A binder for this Sel1 repeat-containing protein from Brucellaceae faces a mixed chemical problem. The largely helical site sets hydrophobic side chains beside lysine, arginine and glutamine, so an antibody must cover greasy surface without stranding polar groups.

Target sequence: MVQSQSLLQRDKPATQDRILLELGLKYAIGRDCEIDVVEAHKWLNIAAIRGNQKAARMRNQVAATMSKSELAAALRGARDWMNAH

Starting antibody Fv: VH: EVQLVESGPALVKPTQTLTLTCSFSGFSLSTSGVGVSWIRQPPGKALEWLALISYVHDEDYITYSSSLKTRLTISKDTSKSQVVLTMTNMDPVDTATYYCARLPPPLLPFLYYFDLWGRGTLVTVSS VL: QPVLTQPPSASGTPGQRVTISCSGSSSNIGYQSVSWYQQVPGTAPKLLIYGNSNRPSGVPDRFSGSKSATSASLAISGLQSEDEADYYCAAVDVDTDNALVFGGGTKLTVL

Co-folded model of the target and the binder:
């Protein structure tokens, strides 16, 4: 019983984390959109905060291409999104 | 024309610290998205990446090989057009040709490659 | 096991098409771009392919790169004797703190 619930809960967050990672990737490489490093960092950061280590490392790669103002905007966007959801 | 040239000692004794200098021309580390990397190759063996320093939006970004990071320091002197690698506690297994190479602008996420390489400098570590 | 796996050797005759594989994972080739380097013995490496499939100026169009899932491929069409060299793939690997990693190299012999 407990083991089954733990696996289901982990599967749900891992699935959401993969969706967030793919959204960050979309903006980072410009798949079906213009490249937007602010959106890319925001979504990868949300996935990273939720425990996705690959997303955390990819977020750091995006951060290394950003200005300080872009980074500040991405951090605000992630915070605002997480507070509303 | 863009050039990179490695310099440093040809012979180092075990436990000593190696200092290598990459002198470059035809580009500047004041250009955003440009970087310089160090790569080594033991005789007859594969390429091994060591370190990268890049300049983006007035900040330096540094990455190191995970297995060697406690032994490596990379730094730059933009006014001299030089990048310096220091590697501590040298051992005979560190005998290799050491290359510096350029990461060209613009730096985009997930897009890392070296478009120009120096000729390399052989460093032998032996008693 | 190496992070990026290449066959240790490959061969072909002049005029043939040969391919060199580079096998990785979702932590590297899956989300990261691949570059390829040619190294003639006794010389420094030379960039052949960046961004999975882009050729820099001066590289003949008989060299091509591609990527599918977690593997990359370098193809050489119209093989020539001067193509005899070592070939390396490279990509960032996020599982080793975003270190750049080279494959083990492939020695191409032109028969």
């Amino acid at each position: 019983m407990v083991q089954s619930q733990s696996l289901l809960q982990r599967d749900k967050p891992a699935t959401q984390d993969r969706i967030l990672l793919e959204l960050g990737l979309k903006y980072a490489i410009g798949r079906d959109c213009e490249i937007d490093v602010v959106e890319a960092h925001k979504w990868l950061n949300i996935a990273a905060i939720r425990g996705n280590q690959k997303a955390a490392r990819m977020r750091n790669q995006v951060a290394a291409t950003m200005s300080k103002s872009e980074l500040a905007a991405a951090l605000r966007g992630a915070r605002d999104w997480m507070n509303a959801h | 024309e863009v050039q990179l040239v490695e310099s440093g000692p040809a012979l180092v004794k075990p436990t000593q610290t190696l200092t290598l200098t990459c002198s470059f021309s035809g580009f500047s580390l004041s250009t955003s998205g440009v970087g310089v990397s160090w790569i080594r190759q033991p005789p007859g063996k594969a390429l091994e990446w060591l370190a990268l320093i890049s300049y983006v939006h007035d900040e330096d970004y540094i990455t190191y090989s995970s297995s060697l990071k406690t032994r490596l320091t990379i730094s730059k002197d933009t006014s001299k057009s030089q990048v310096v690698l220091t590697m501590t506690n040298m051992d005979p297994v560190d005998t290799a040709t050491y290359y510096c190479a350029r990461l060209p602008p613009p730096l985009l996420p997930f897009l890392y490659y070296f478009d120009l390489w120096g000729r390399g400098t052989l460093v032998t570590v032996s008693s | 096991q190496p992070v990026l796996t290449q066959p240790p050797s490959a061969s072909g005759t002049p005029g043939q098409r040969v391919t060199i594989s580079c096998s990785g994972s979702s932590s590297n080739i899956g989300y990261q771009s691949v570059s390829w380097y040619q190294q003639v013995p006794g010389t420094a490496p030379k960039l052949l392919i960046y961004g999975n499939s882009n050729r820099p100026s001066g590289v003949p169009d008989r060299f091509s790169g591609s990527k599918s899932a977690t593997s990359a491929s370098l193809a050489i069409s119209g093989l020539q004797s001067e193509d005899e060299a070592d070939y390396y793939c490279a990509a960032v690997d996020v599982d080793t703190d975003n270190a750049l990693v080279f494959g083990g190299g492939t020695k191409l012999t032109v028969l």

All structures and shifts in binding here come from computation, not experiment. Residues are numbered sequentially along each chain, not by an antibody scheme. Each round modifies the incumbent, the best design so far, and is judged against it.

## Round 1: heavy 107, light 26

What follows from heavy L107Y + light S26D?

Result: Predicted binding is weaker, so the starting design stays. In CDR-H3, heavy L107 rests on target T65, and tyrosine reaches A64 as well. Light 26 only grazes target K54, whether serine or aspartate. These contacts do not explain the loss.

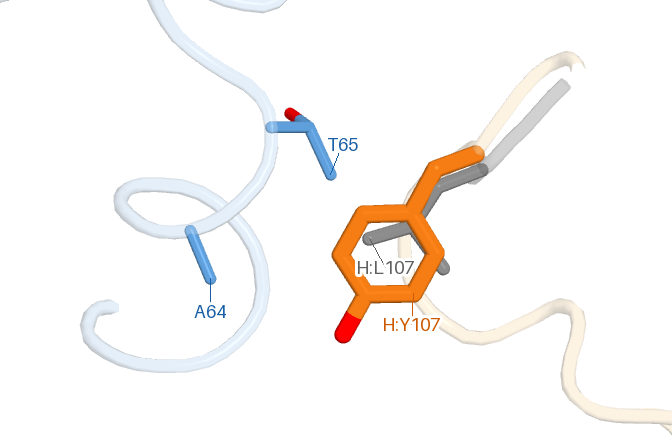
Heavy L107Y beside target A64 and T65, with the old side chain gray, the new one orange and target residues blue. Only one of the repeated predictions is pictured each time, with dashes for its possible hydrogen bonds; the text goes by what most predictions agree on, which may be fewer bonds.

## Round 2: light 32 and 98

How does light Q32F + N98D fare?

Result: The pair is predicted to be neutral and is not kept. Light 32, in CDR-L1, trades a hydrogen bond to target Q61 for packing against L25 and I29. Light 98, in CDR-L3, loses its hold on target R57 and Q61. New hydrophobic contact may offset the lost polar bonds.

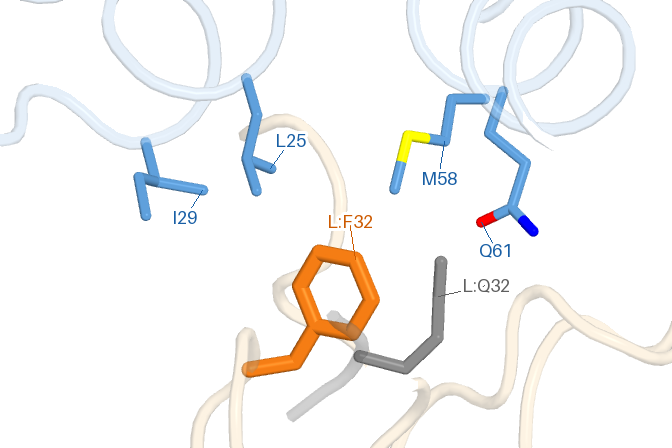
Light Q32F with target L25, I29, M58 and Q61.

## Round 3: heavy 56 and 57

What does heavy V56Y + H57L do in CDR-H2?

Result: Predicted affinity decreases sharply, and both changes are dropped. Heavy V56 had touched target A64 and T65, while heavy H57 hydrogen-bonded to the T65 backbone. The variant cannot be placed reliably. Tyrosine may crowd the helix, and leucine cannot make that bond.

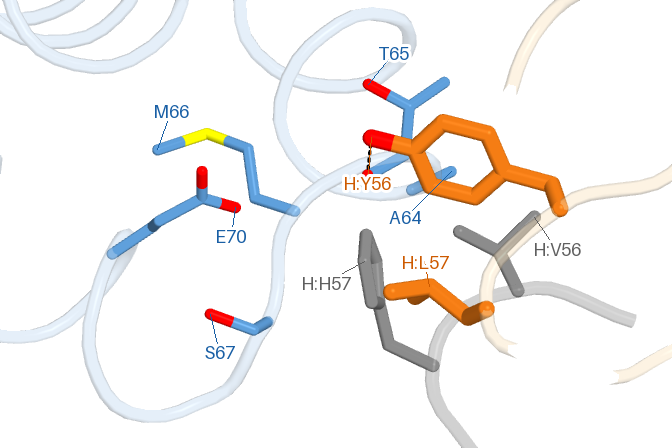
Heavy V56Y + H57L near target A64, T65, M66 and S67.

## Round 4: heavy 112, light 31

What happens when heavy Y112F + light Y31F removes two hydroxyls?

Result: A large predicted loss leaves the incumbent in place. Light 31, in CDR-L1, still lies against target L25, K54 and M58 but gives up L21 and a hydrogen bond to E22. Heavy 112, in CDR-H3, skims target Q61 either way. The light change looks the likelier cause, though it is not isolated.

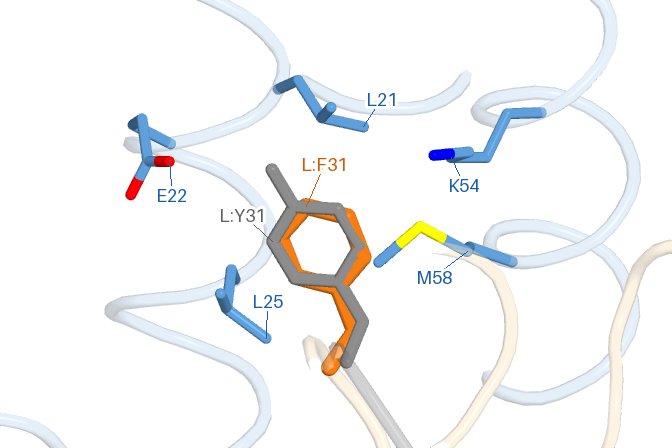
Light Y31F among target L21, E22, L25, K54 and M58.

## Round 5: heavy 107 and 111

How does CDR-H3 respond to heavy L107D + L111M?

Result: Predicted binding is stronger, making this the incumbent. Heavy 107 lets go of target T65, and heavy 111 has no lasting contact before or after. Elsewhere, heavy H57 gains hydrogen bonds to the backbone of target A63 and M66, while heavy E59 loses its salt bridge to target K68. The benefit may be indirect, through loop positioning.

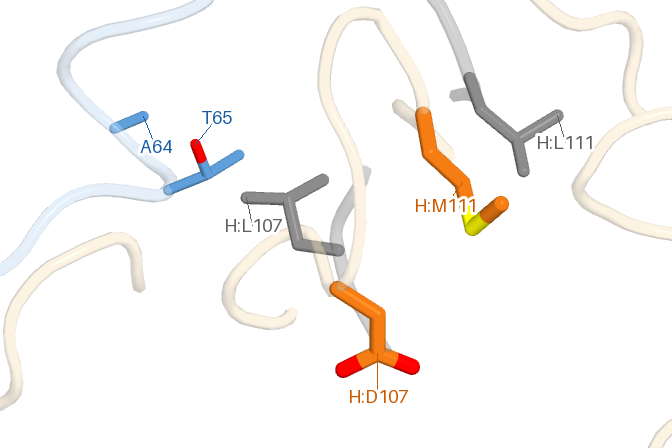
Heavy L107D + L111M near target A64 and T65.

## Round 6: heavy 112, light 98

What comes of heavy Y112D + light N98L?

Result: The pair is expected to hurt badly and is discarded. Both original residues touched target Q61, and light N98 also hydrogen-bonded to the target R57 backbone, which a leucine side chain cannot do. With no dependable pose for the variant, the cause remains uncertain.

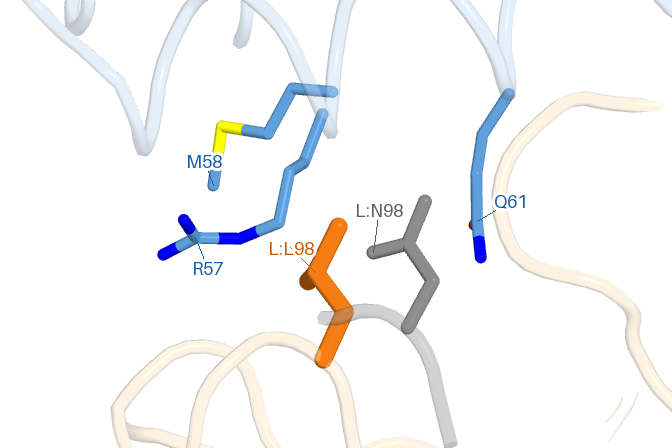
Light N98L with target R57, M58 and Q61.

## Round 7: heavy 56, light 94

Where does heavy V56R + light V94I lead?

Result: Predicted binding is much weaker, so neither change stays. The arginine adds a hydrogen bond to the target A64 backbone. However, light 94, in CDR-L3, leaves target K54, R57 and M58 for L25, losing its backbone hydrogen bond to R57. Heavy F110 also slips off target A28 and V62. The added bulk may unseat the antibody.

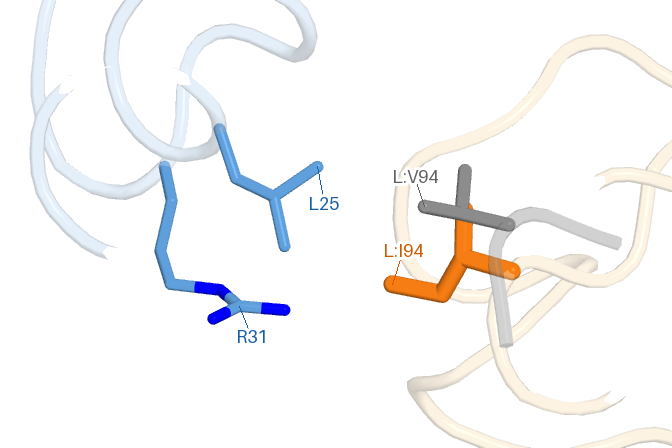
Light V94I with target L25 and R31, the old binder laid onto the new pose.

## Round 8: heavy 54, light 32

What is the effect of heavy S54E + light Q32Y?

Result: The pair is predicted to be deleterious and is set aside. Heavy 54, in CDR-H2, goes from no stable contact to brushing target A64. Light 32 exchanges its hydrogen bond to target Q61 for contact with L25, and light V94 loses target R57. Round 2 tolerated a ring at light 32, so aromatic character alone seems an insufficient explanation.

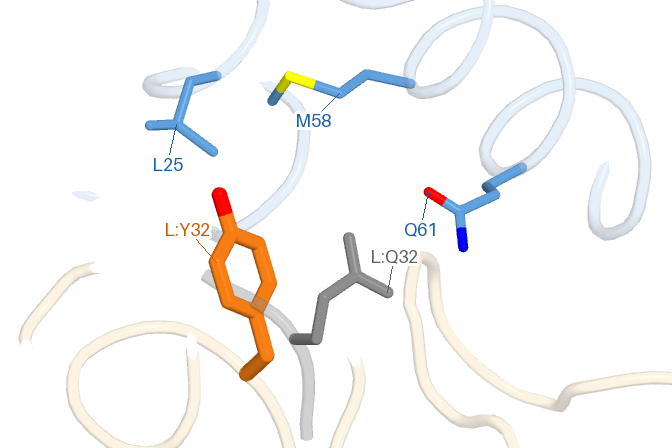
Light Q32Y with target L25, M58 and Q61.

## Round 9: heavy 112, light 31

What do the charges of heavy Y112K + light Y31D bring?

Result: Predicted affinity is about unchanged, and the incumbent stands. Heavy 112 releases target Q61. Light 31 keeps target L25, loses I29 and M58, and forms a salt bridge with target R31, which may compensate for the missing ring.

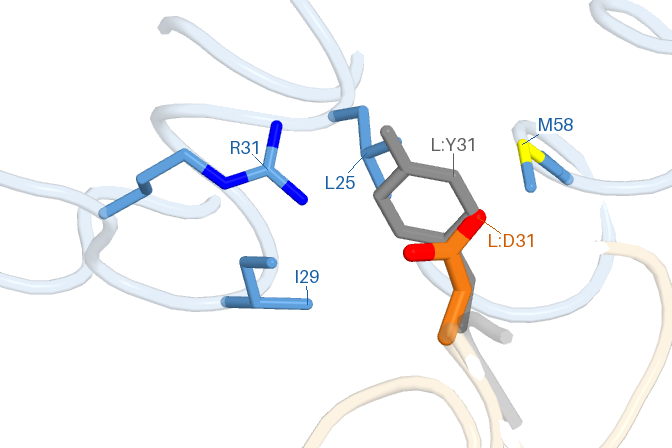
Light Y31D with target L25, I29, R31 and M58.

## Round 10: heavy 58, light 94

How does heavy D58G + light V94I compare?

Result: Predicted affinity decreases, so the pair is rejected. Glycine removes the CDR-H2 salt bridge to target K68. Light I94 keeps the backbone bond to target R57 but no longer packs against it, and light N98 loses its own bond there. Either change could be responsible.

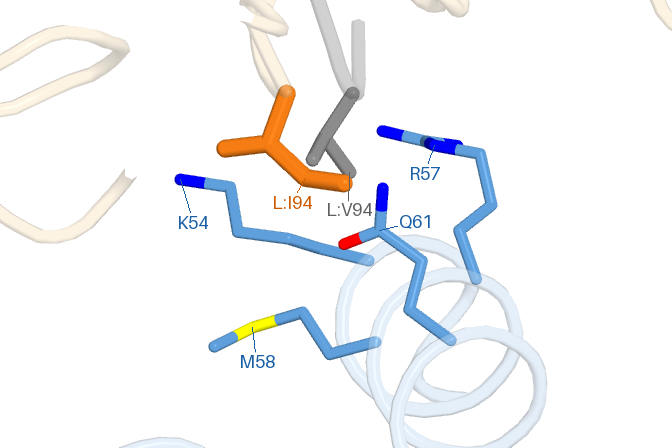
Light V94I with target K54, R57, M58 and Q61.

## Round 11: heavy 110, light 94

What follows from heavy F110T + light V94Y?

Result: This is a large predicted loss and is not carried forward. In CDR-H3, heavy F110 had covered target L25, A28, I29, M58, Q61 and V62; threonine holds none of them. The pose shifts, with light 94 moving off target R57 and M58 toward R18, L21 and L25. Threonine is probably too small and polar for this hydrophobic patch, though the tyrosine may also contribute.

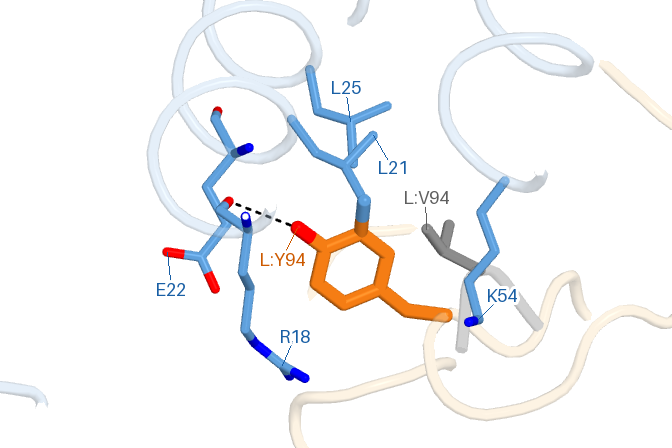
Light V94Y with target R18, L21, E22, L25 and K54, the old binder laid onto the new pose.

## Round 12: heavy 108 and 112

What does heavy L108N + Y112N do in CDR-H3?

Result: The pair is expected to help and joins the incumbent. Heavy 108 moves from target I35 to I29, while heavy 112 eases away from target Q61. In CDR-H2, heavy V56, H57 and Y61 pick up target T65, M66 and A64 respectively, although heavy H57 loses target A63 and K68. Smaller polar residues may let the loops settle differently.

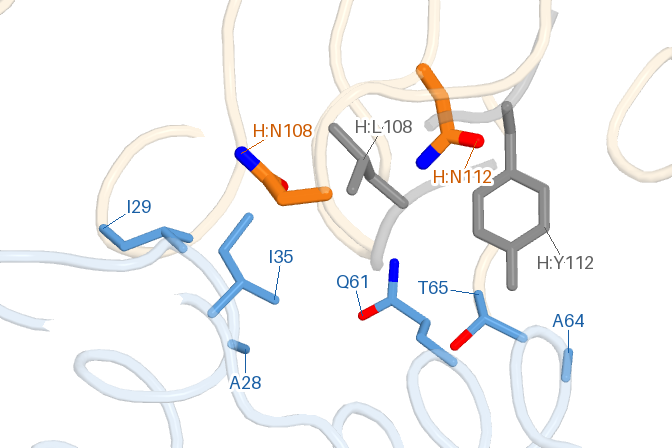
Heavy L108N + Y112N with target A28, I29, I35, Q61, A64 and T65.

## Round 13: light 31 and 92

How does light Y31R + V92F fare?

Result: Predicted binding is far weaker, and the incumbent remains. Light Y31 had lain along target L21, L25 and M58 and hydrogen-bonded to E22; light V92, in CDR-L3, hardly reached target Q61. No trustworthy pose emerges. Arginine might be repelled by target K54, or phenylalanine might crowd its loop.

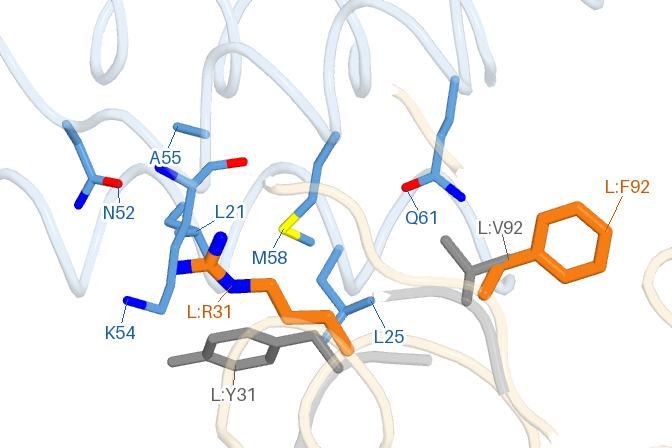
Light Y31R + V92F laid onto the earlier pose, near target L21, L25, K54, M58 and Q61.

## Round 14: heavy 56, light 26

What comes of heavy V56G + light S26V?

Result: Predicted affinity increases, and both changes are kept. Heavy 56 withdraws from target T65 and only brushes A64, while light 26 loses its faint touch on target K54. Light D95 gains a salt bridge to target K54 and light V94 reaches target M58. Light Y31 loses its bond to target E22, which therefore seems dispensable. Less bulk at heavy 56 may improve the seating, consistent with rounds 3 and 7.

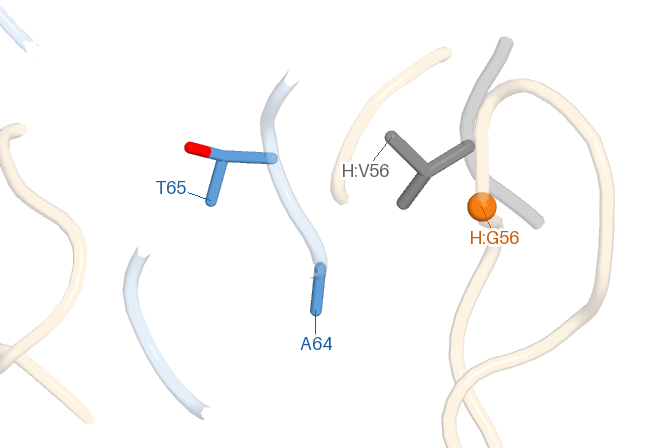
Heavy V56G beside target A64 and T65.

## Round 15: heavy 61, light 94

What is the effect of heavy Y61D + light V94P?

Result: The pair is predicted to be strongly deleterious and is dropped. Heavy Y61 had rested on target A64, and light V94 on target K54, R57 and M58. The variant's placement is uncertain. Proline lacks a backbone NH and might disrupt the bond to target R57, while aspartate poorly replaces a ring against alanine.

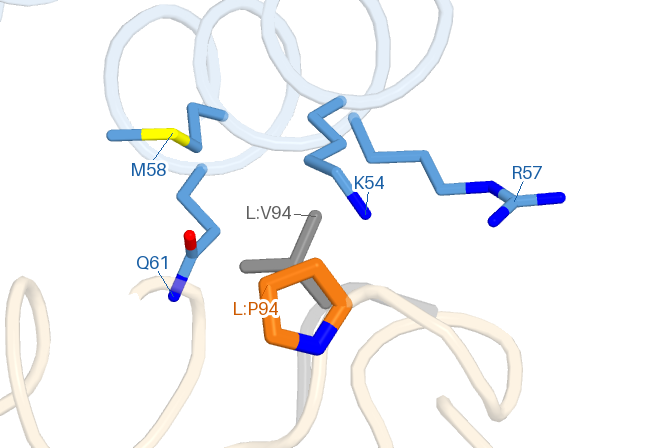
Light V94P laid onto the earlier pose, with target K54, R57, M58 and Q61.

## What this target wants

The best design comes from round 14, with far stronger predicted binding than the start and a confidently modelled interface. It carries heavy V56G + L107D + L108N + L111M + Y112N and light S26V.

Its sequence: VH: EVQLVESGPALVKPTQTLTLTCSFSGFSLSTSGVGVSWIRQPPGKALEWLALISYGHDEDYITYSSSLKTRLTISKDTSKSQVVLTMTNMDPVDTATYYCARLPPPDNPFMNYFDLWGRGTLVTVSS VL: QPVLTQPPSASGTPGQRVTISCSGSVSNIGYQSVSWYQQVPGTAPKLLIYGNSNRPSGVPDRFSGSKSATSASLAISGLQSEDEADYYCAAVDVDTDNALVFGGGTKLTVL

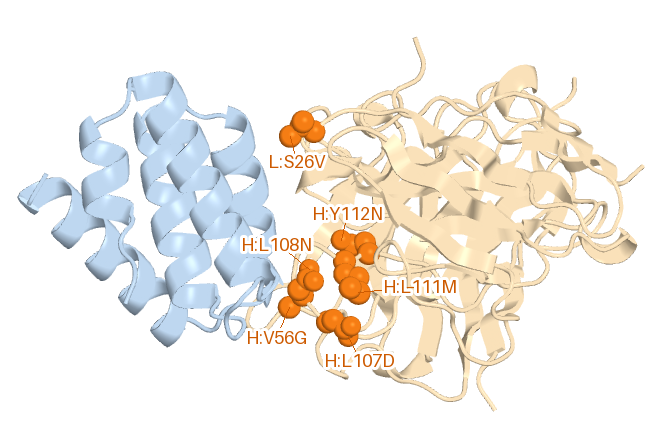
The whole final complex, with the target pale blue, the binder pale orange and side chains that differ from the start as orange spheres.

Because changes came in pairs, individual preferences are inferences. The predictions favor a hydrophobic core, with aromatic heavy F110 and neighboring P109 covering the patch around target A28 and V62. Light Y31 extends the cover over target L21, L25 and M58, although aspartate is tolerated there in one pairing.

Around that core, they favor compact light V94 and polar light N98 at the target R57 backbone, acidic light D95 at target K54, and the amide of light Q32 at target Q61. Heavy Y61, H57 and D58 hold the other edge, at target A64, M66 and K68. Glycine suits heavy 56, and small polar residues suit heavy 107, 108 and 112 in the combinations kept.

The predictions argue against bulk at heavy 56, replacing light V94, shrinking heavy F110, and adding a contact at the cost of those that seat the antibody.